Reshaping a Minibinder for Methylated-DNA--Protein-Cysteine Methyltransferase

The surface to be covered is a largely helical patch of a bacterial methylated-DNA--protein-cysteine methyltransferase, a DNA repair protein. It combines aromatic and other nonpolar side chains with several arginines and a glutamate. A 91-residue minibinder lies across it, using its first and third helices.

Target sequence: MTYIFSREVVMYHQYFETPKGFPKPYVHITADDKGVTSLYFVDEKTAPEVKNDITKQCVKELRGYFAGKRTEFSVPLNPEGTEFQQRVWLQLCKIPFGEVWSYKQLSLALGSANYCRAVGMANSRNPISLIVPCHRVIGHDGKLVGYTGGLNIKSWLLEHEKA

Starting binder sequence: MKRFESPQEQMEYIDDKLGELVIESEKNPDKKELLEGAKDIMEDYKRFARDNRDRVDEEELREFRDDIIDMLRDVIEDDPDVRREFERYLQ

The two are predicted to dock like this:
Amino acid sequence: MTYIFSREVVMYHQYFETPKGFPKPYVHITADDKGVTSLYFVDEKTAPEVKNDITKQCVKELRGYFAGKRTEFSVPLNPEGTEFQQRVWLQLCKIPFGEVWSYKQLSLALGSANYCRAVGMANSRNPISLIVPCHRVIGHDGKLVGYTGGLNIKSWLLEHEKA
Amino acid sequence: MKRFESPQEQMEYIDDKLGELVIESEKNPDKKELLEGAKDIMEDYKRFARDNRDRVDEEELREFRDDIIDMLRDVIEDDPDVRREFERYLQ
Repeated sequence: MTYIFSREVVMYHQYFETPKGFPKPYVHITADDKGVTSLYFVDEKTAPEVKNDITKQCVKELRGYFAGKRTEFSVPLNPEGTEFQQRVWLQLCKIPFGEVWSYKQLSLALGSANYCRAVGMANSRNPISLIVPCHRVIGHDGKLVGYTGGLNIKSWLLEHEKA
Repeated sequence: MKRFESPQEQMEYIDDKLGELVIESEKNPDKKELLEGAKDIMEDYKRFARDNRDRVDEEELREFRDDIIDMLRDVIEDDPDVRREFERYLQ
């Protein structure tokens, strides 16, 4: 017997406090019942937390990542996007910790080195920063869309991953 | 008719359509539909170039067009007749 709930799916959210020296003081995580839907670096906590097991897992894994003890994430992800965007984000997740790819390498993995514009756009629309590692893709002098939260965050993350 | 707040927003619209055409090319055996999609994207580019002539320099317009065309050529590469018709359309 399955109960029918009278409420729509509730969006959950939680904050993670970044380490000293990181360019933004907080990570803001949103999730639904299926997975993390967004992750952004923010300046302030603007709303009371509404946690679920997914946001709690995400915070635990972020703590491991920033402590230098975790190189891969296992928290379920559920980003909203077009089918092409989803494909790009999945391919991004294949870039190993500590490595970088060019947009040409990413585009070739998606079918053609000539896909760079569409791939770059999908990369810029990544709603789950860090865990979907768009910071691991480097472009031609930053002429493509920049990193969410700014290039100083991208530099910090890449330096962190070299250690 | 789609309205855009900025040249960047209009470019993003075109880039989204490019990505979706890649998906379509993998699923749809009808190469004529792919050609029509490619032509539609080129018409969107022409509108972009016309609407933003005074806000985007000539080199950026050319680079954007060339990137679009290179991608569209690869999307339709598998069918020589479609490719030939697309090249004719570009002239």

Every structure and effect described here comes from computer prediction, and none is measured. Each trial makes one or more swaps in the current lead, the best binder design so far, and is judged against it.

Trial 1. Is binding lost with E26K? Prediction: Yes, binding declines. Glu26, on the binder's first helix, forms a salt bridge with the target's Arg87. Lysine cannot pair with arginine and only grazes the target's Leu110 and Gly111, while the binder's Glu20 ends up near the like-charged target Glu83. The lost bridge is the likeliest cost.

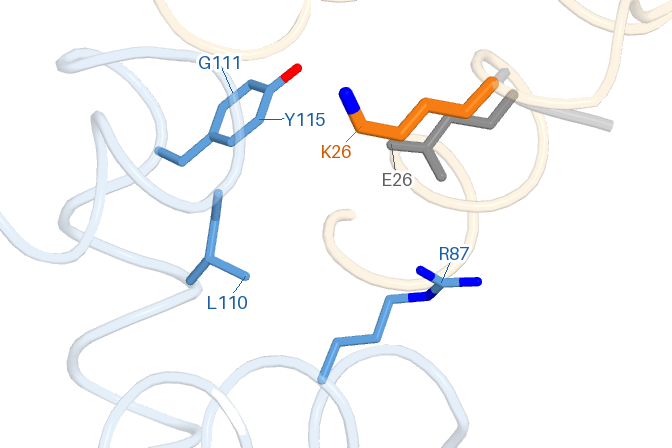
E26K near the target's Arg87, Leu110, Gly111 and Tyr115, with the old side chain gray, the new one orange and target residues blue. The close-ups each come from a single predicted structure, whose polar contacts are dashed; the discussion ignores those that don't recur across predictions.

Trial 2. Does E20H/I23A improve binding? Prediction: No, it is a large regression. On the binder's first helix, Glu20 hydrogen-bonds to the target's Thr82, and Ile23 rests against the target's Glu83 and Phe84. The variant has no reliable placement. Histidine may spoil the hydrogen bond and alanine may leave a gap, but their effects cannot be separated.

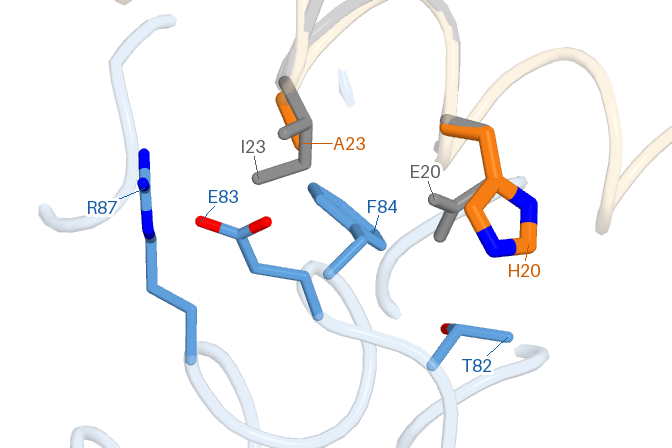
E20H/I23A overlaid on the earlier pose, with the target's Thr82, Glu83, Phe84 and Arg87.

Trial 3. Is the E12K variant a stronger or weaker binder than the current lead? Prediction: Much weaker. The binder's Glu12, on the first helix, lies against the target's Met121 and pairs with its Arg125. With lysine there, no convincing complex emerges, plausibly because a positive charge now faces the arginine.

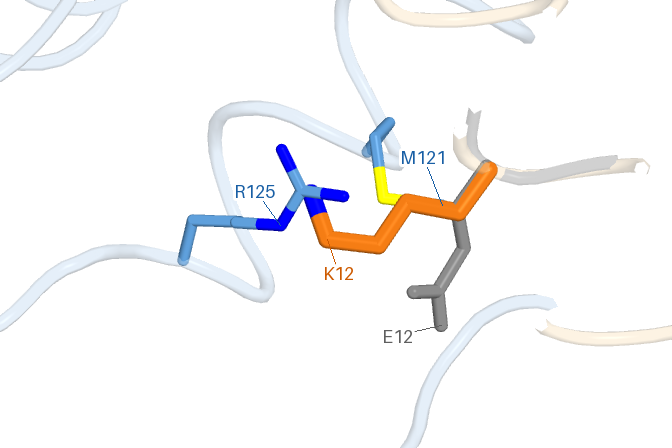
E12K overlaid on the earlier pose, with the target's Met121 and Arg125.

Trial 4. Does E20I/M71L weaken or strengthen binding? Prediction: It weakens binding greatly. Isoleucine cannot make the side-chain hydrogen bond from the binder's Glu20 to the target's Thr82. On the binder's third helix, Met71 fits against the target's Tyr115 and Ala118, where branched leucine may sit less well than flexible methionine. The variant's position is uncertain, and either swap could be responsible.

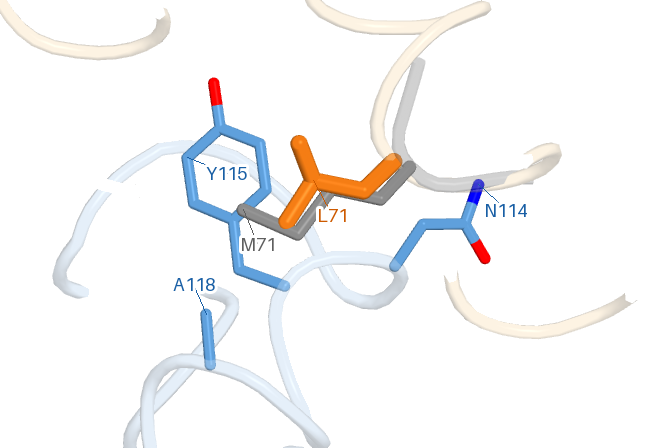
The M71L swap, with the target's Asn114, Tyr115 and Ala118.

Trial 5. Would E12L/D15V give a better binder? Prediction: No, a far worse one. The binder's Glu12 and Asp15 both touch the target's Met121 and form salt bridges with its Arg125 and Arg117, respectively. The variant lacks both charges and finds no dependable pose. Losing two bridges at once may be too much, or valine may fit poorly in this helix.

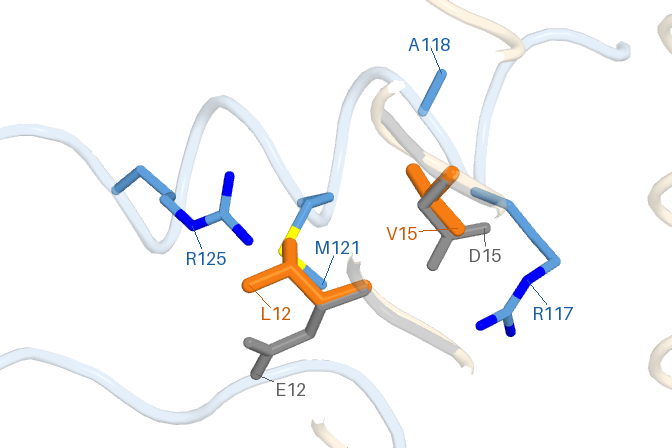
E12L/D15V overlaid on the earlier pose, with the target's Arg117, Ala118, Met121 and Arg125.

Trial 6. Is binding lost with E12P? Prediction: No, it is preserved. Proline keeps the binder's contact with the target's Met121 while giving up the salt bridge to its Arg125. That bridge therefore seems dispensable, which suggests that lysine's trouble here is its positive charge. The current lead stays.

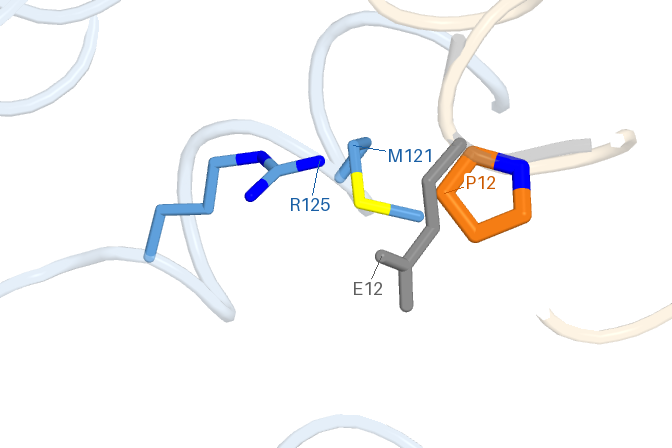
E12P, with the target's Met121 and Arg125.

Trial 7. Does F64D improve binding? Prediction: No, it is a severe setback. Phe64, on the binder's third helix, lies against the target's Arg117. Aspartate might seem a natural partner for arginine, yet the variant cannot be placed with confidence. A short, charged side chain probably substitutes badly for a ring in a partly sheltered spot.

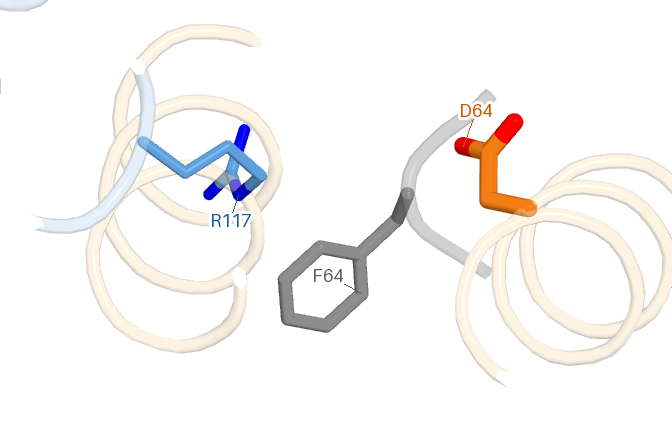
F64D overlaid on the earlier pose, with the target's Arg117.

Trial 8. Is the G19W variant a stronger or weaker binder than the current lead? Prediction: Far weaker. Gly19, on the binder's first helix, just brushes the target's Phe84 and Ala118. Tryptophan leaves the docking unresolved. Glycine's slight contact may reflect a close approach of the backbone, with no room for a side chain.

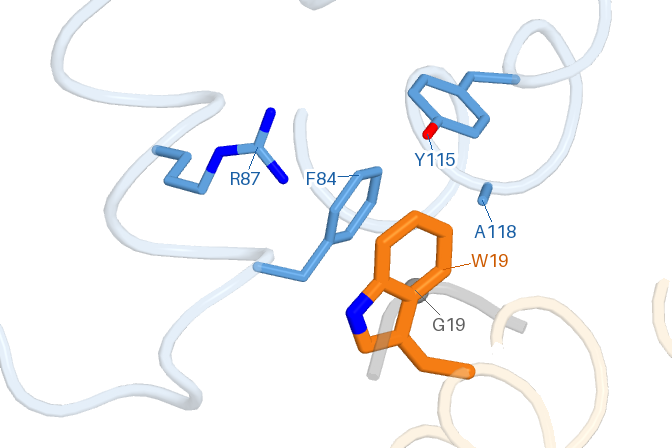
G19W, with the target's Phe84, Arg87, Tyr115 and Ala118.

Trial 9. Does D70Y weaken or strengthen binding? Prediction: It weakens binding. Asp70, on the binder's third helix, sits against the target's Asn114. The tyrosine variant has no trustworthy pose, so its contacts cannot explain the drop, though a bulky ring may suit this polar site poorly.

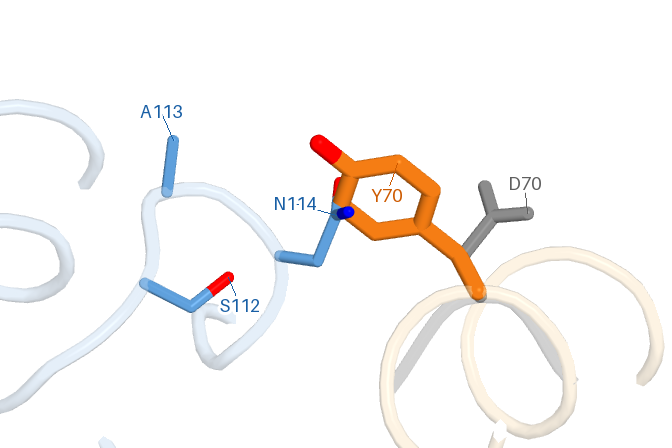
D70Y overlaid on the earlier pose, with the target's Ser112, Ala113 and Asn114.

Trial 10. Would I23V/D70N give a better binder? Prediction: Yes, a better one. The binder's Val23 meets the target's Glu83 and Phe84 as isoleucine does, and its Asn70 keeps aspartate's contact with the target's Asn114. One swap trims a carbon and the other removes a charge, but the unchanged contacts do not show which helps. Both carry forward in the new current lead.

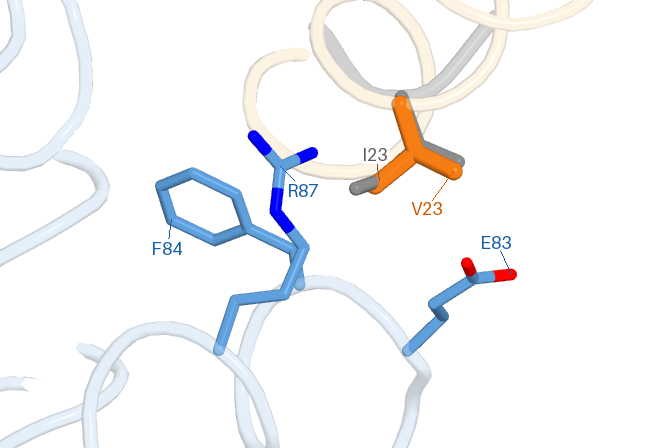
The I23V swap, with the target's Glu83, Phe84 and Arg87.

Trial 11. Is binding lost with L18E/G19D? Prediction: Yes, it declines sharply. On the binder's first helix, Leu18 lightly touches the target's Ala118, and Gly19 skims both that residue and the target's Phe84. The variant settles into no clear pose. Two acids probably fare badly against this nonpolar surface, and aspartate may also crowd it.

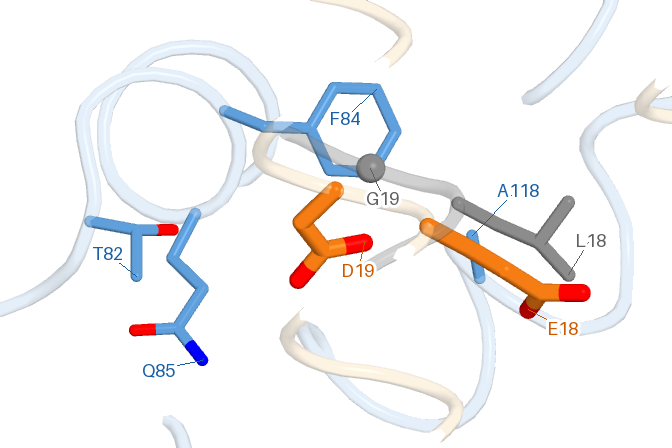
L18E/G19D, with the target's Thr82, Phe84, Gln85 and Ala118.

Trial 12. Does D15F improve binding? Prediction: Yes, it is a large improvement. The binder's Asp15 touches the target's Arg117 and Met121 and forms a salt bridge with the arginine. Phenylalanine gives up the bridge but covers both residues and reaches the target's Ala118. The binder's Met11 takes over from Glu12 against the target's Met121, and its Glu20 gains a hydrogen bond to the backbone of the target's Glu83. The binder's Val22 and Asp74 lose packing against the target's Phe84 and Ser112, respectively. Burying this largely nonpolar patch seems worth more than the charge pair, and a ring presumably spans it better than valine can. D15F joins the current lead.

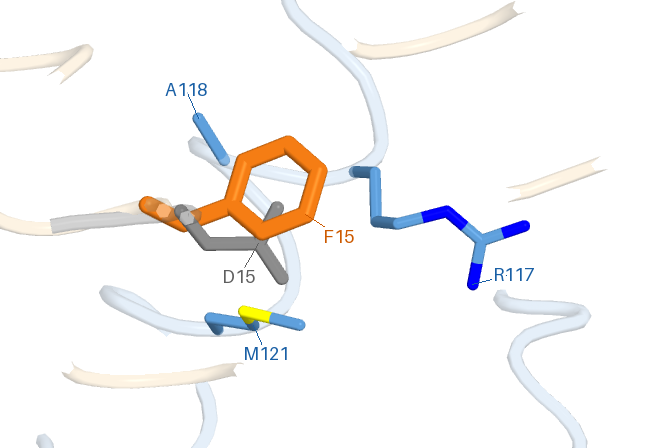
D15F, with the target's Arg117, Ala118 and Met121.

Trial 13. Is the E20D/V22I variant a stronger or weaker binder than the current lead? Prediction: Weaker. The binder's Glu20 hydrogen-bonds to the target's Thr82 and the backbone of its Glu83 and Phe84, whereas the shorter aspartate scarcely reaches Thr82. The binder's Ile22 keeps valine's contact with the target's Tyr115 and adds Phe84. Other contacts shift both ways, with the binder's Phe64 leaving the target's Arg117 and its Met71 moving from the target's Ala118 to Asn114. The lost hydrogen bonds are a likely cause, though neither swap is tested alone.

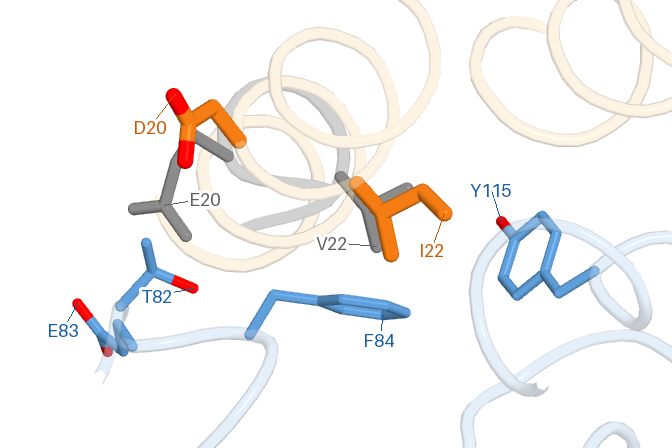
E20D/V22I, with the target's Thr82, Glu83, Phe84 and Tyr115.

Trial 14. Does G19S/F64R weaken or strengthen binding? Prediction: It weakens binding severely. In the current lead, Gly19 grazes the target's Phe84, and Phe64 lies against the target's Arg117 and Leu144. No firm arrangement is found for the variant. Even serine may be too large at the first site, while arginine at the second could repel Arg117, and either might account for the loss.

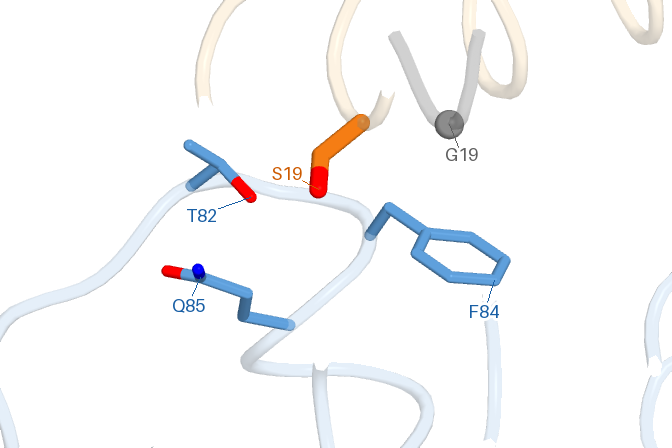
The G19S swap, with the target's Thr82, Phe84 and Gln85.

Trial 15. Would K27R give a better binder? Prediction: No, an equivalent one. Lys27, on the binder's first helix, forms a salt bridge with the target's Glu83. Arginine keeps it but also comes near the target's positively charged Arg87. Either basic side chain appears to serve, and the current lead keeps lysine.

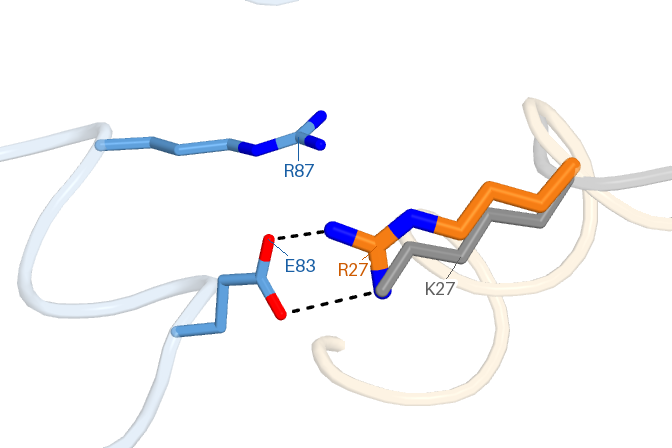
K27R, with the target's Glu83 and Arg87.

Trial 16. Is binding lost with Q8V/F64Q? Prediction: No, it holds about level. Gln8, early in the binder's first helix, brushes the target's Leu144 and Val145, while valine makes no lasting contact. The binder's Gln64 loses phenylalanine's packing on the target's Arg117 and Leu144, only skimming the arginine. Meanwhile the binder's Glu60 gains a salt bridge to Arg117, and its Glu12 and Glu20 settle against the target's Arg125 and Glu83. These gains may compensate, and neutral glutamine may be easier to accommodate than a charge. Neither swap is kept.

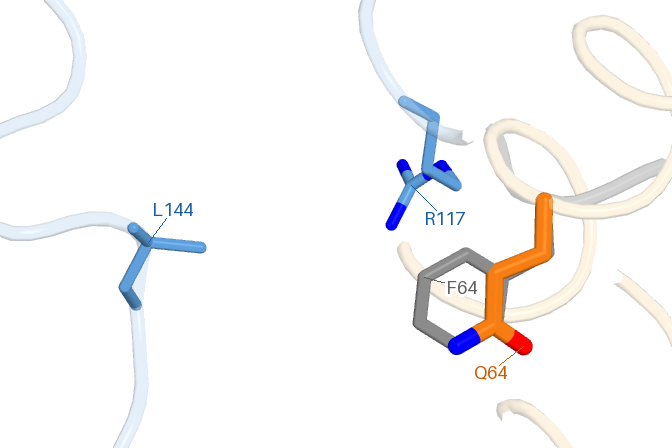
The F64Q swap, with the target's Arg117 and Leu144.

Trial 17. Does K32R improve binding? Prediction: No, binding is neither better nor worse. Position 32 is on the binder's second helix, where neither lysine nor arginine makes steady contact with the target. Exchanging like charges away from the interface presumably changes little.

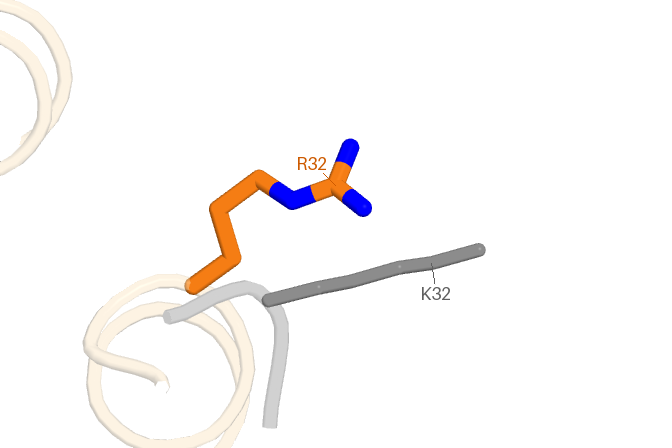
K32R, with no target residue close enough to be drawn.

Trial 18. Is the Q8E variant a stronger or weaker binder than the current lead? Prediction: Neither, it is about on par. Glutamate loses the faint contact of the binder's Gln8 with the target's Leu144 and Val145, which appears to contribute little. The current lead is unchanged.

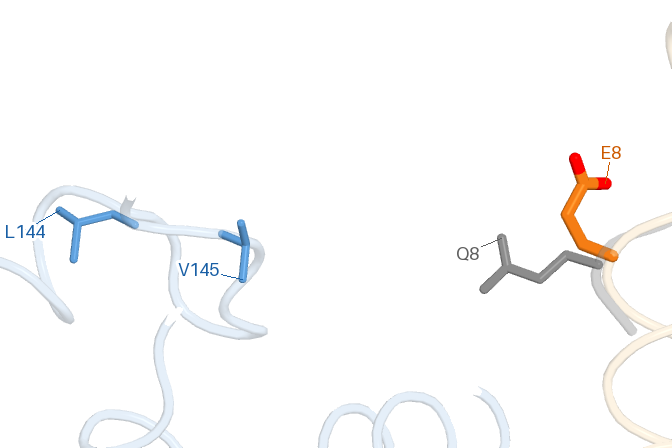
Q8E, with the target's Leu144 and Val145.

The best design overall comes from trial 12 and carries D15F/I23V/D70N. It is predicted to bind far better than the starting design, with a confidently modelled interface.

Final binder sequence: MKRFESPQEQMEYIFDKLGELVVESEKNPDKKELLEGAKDIMEDYKRFARDNRDRVDEEELREFRDDIINMLRDVIEDDPDVRREFERYLQ

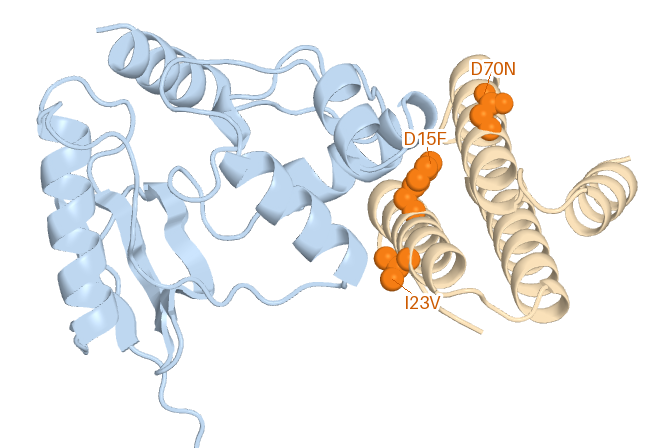
The whole final complex, with the target pale blue, the binder pale orange and the side chains that differ from the start as orange spheres.

What does this target want from a binder? The predictions favor nonpolar cover at the center, above all phenylalanine at binder position 15 over the target's Arg117, Ala118 and Met121. In the final model, the binder's Met11 and Phe64 extend that cover to the target's Leu144, its Val22 and Met71 meet the target's Tyr115, and its Val23 meets the target's Phe84. Glycine is favored at binder position 19, where every replacement, alone or paired, fares much worse.

Around this center, the predictions favor matched polar partners: an acid at binder position 26 for the target's Arg87, a base at 27 for its Glu83, and glutamate at 20, long enough to reach the target's Thr82 and nearby backbone. Asparagine at binder position 70 suits the target's Asn114, though its benefit is seen only together with Val23. The binder's Asp16 and Asp67 pair with the target's Arg125 and Arg117, and its Asp74 hydrogen-bonds to the target's Ser112 and Asn114, but these three are never varied.

The predictions argue against lysine at binder positions 12 and 26, tyrosine at 70, and aspartate, or possibly any charge, at 64. Binder positions 8 and 32 appear tolerant of the swaps tried.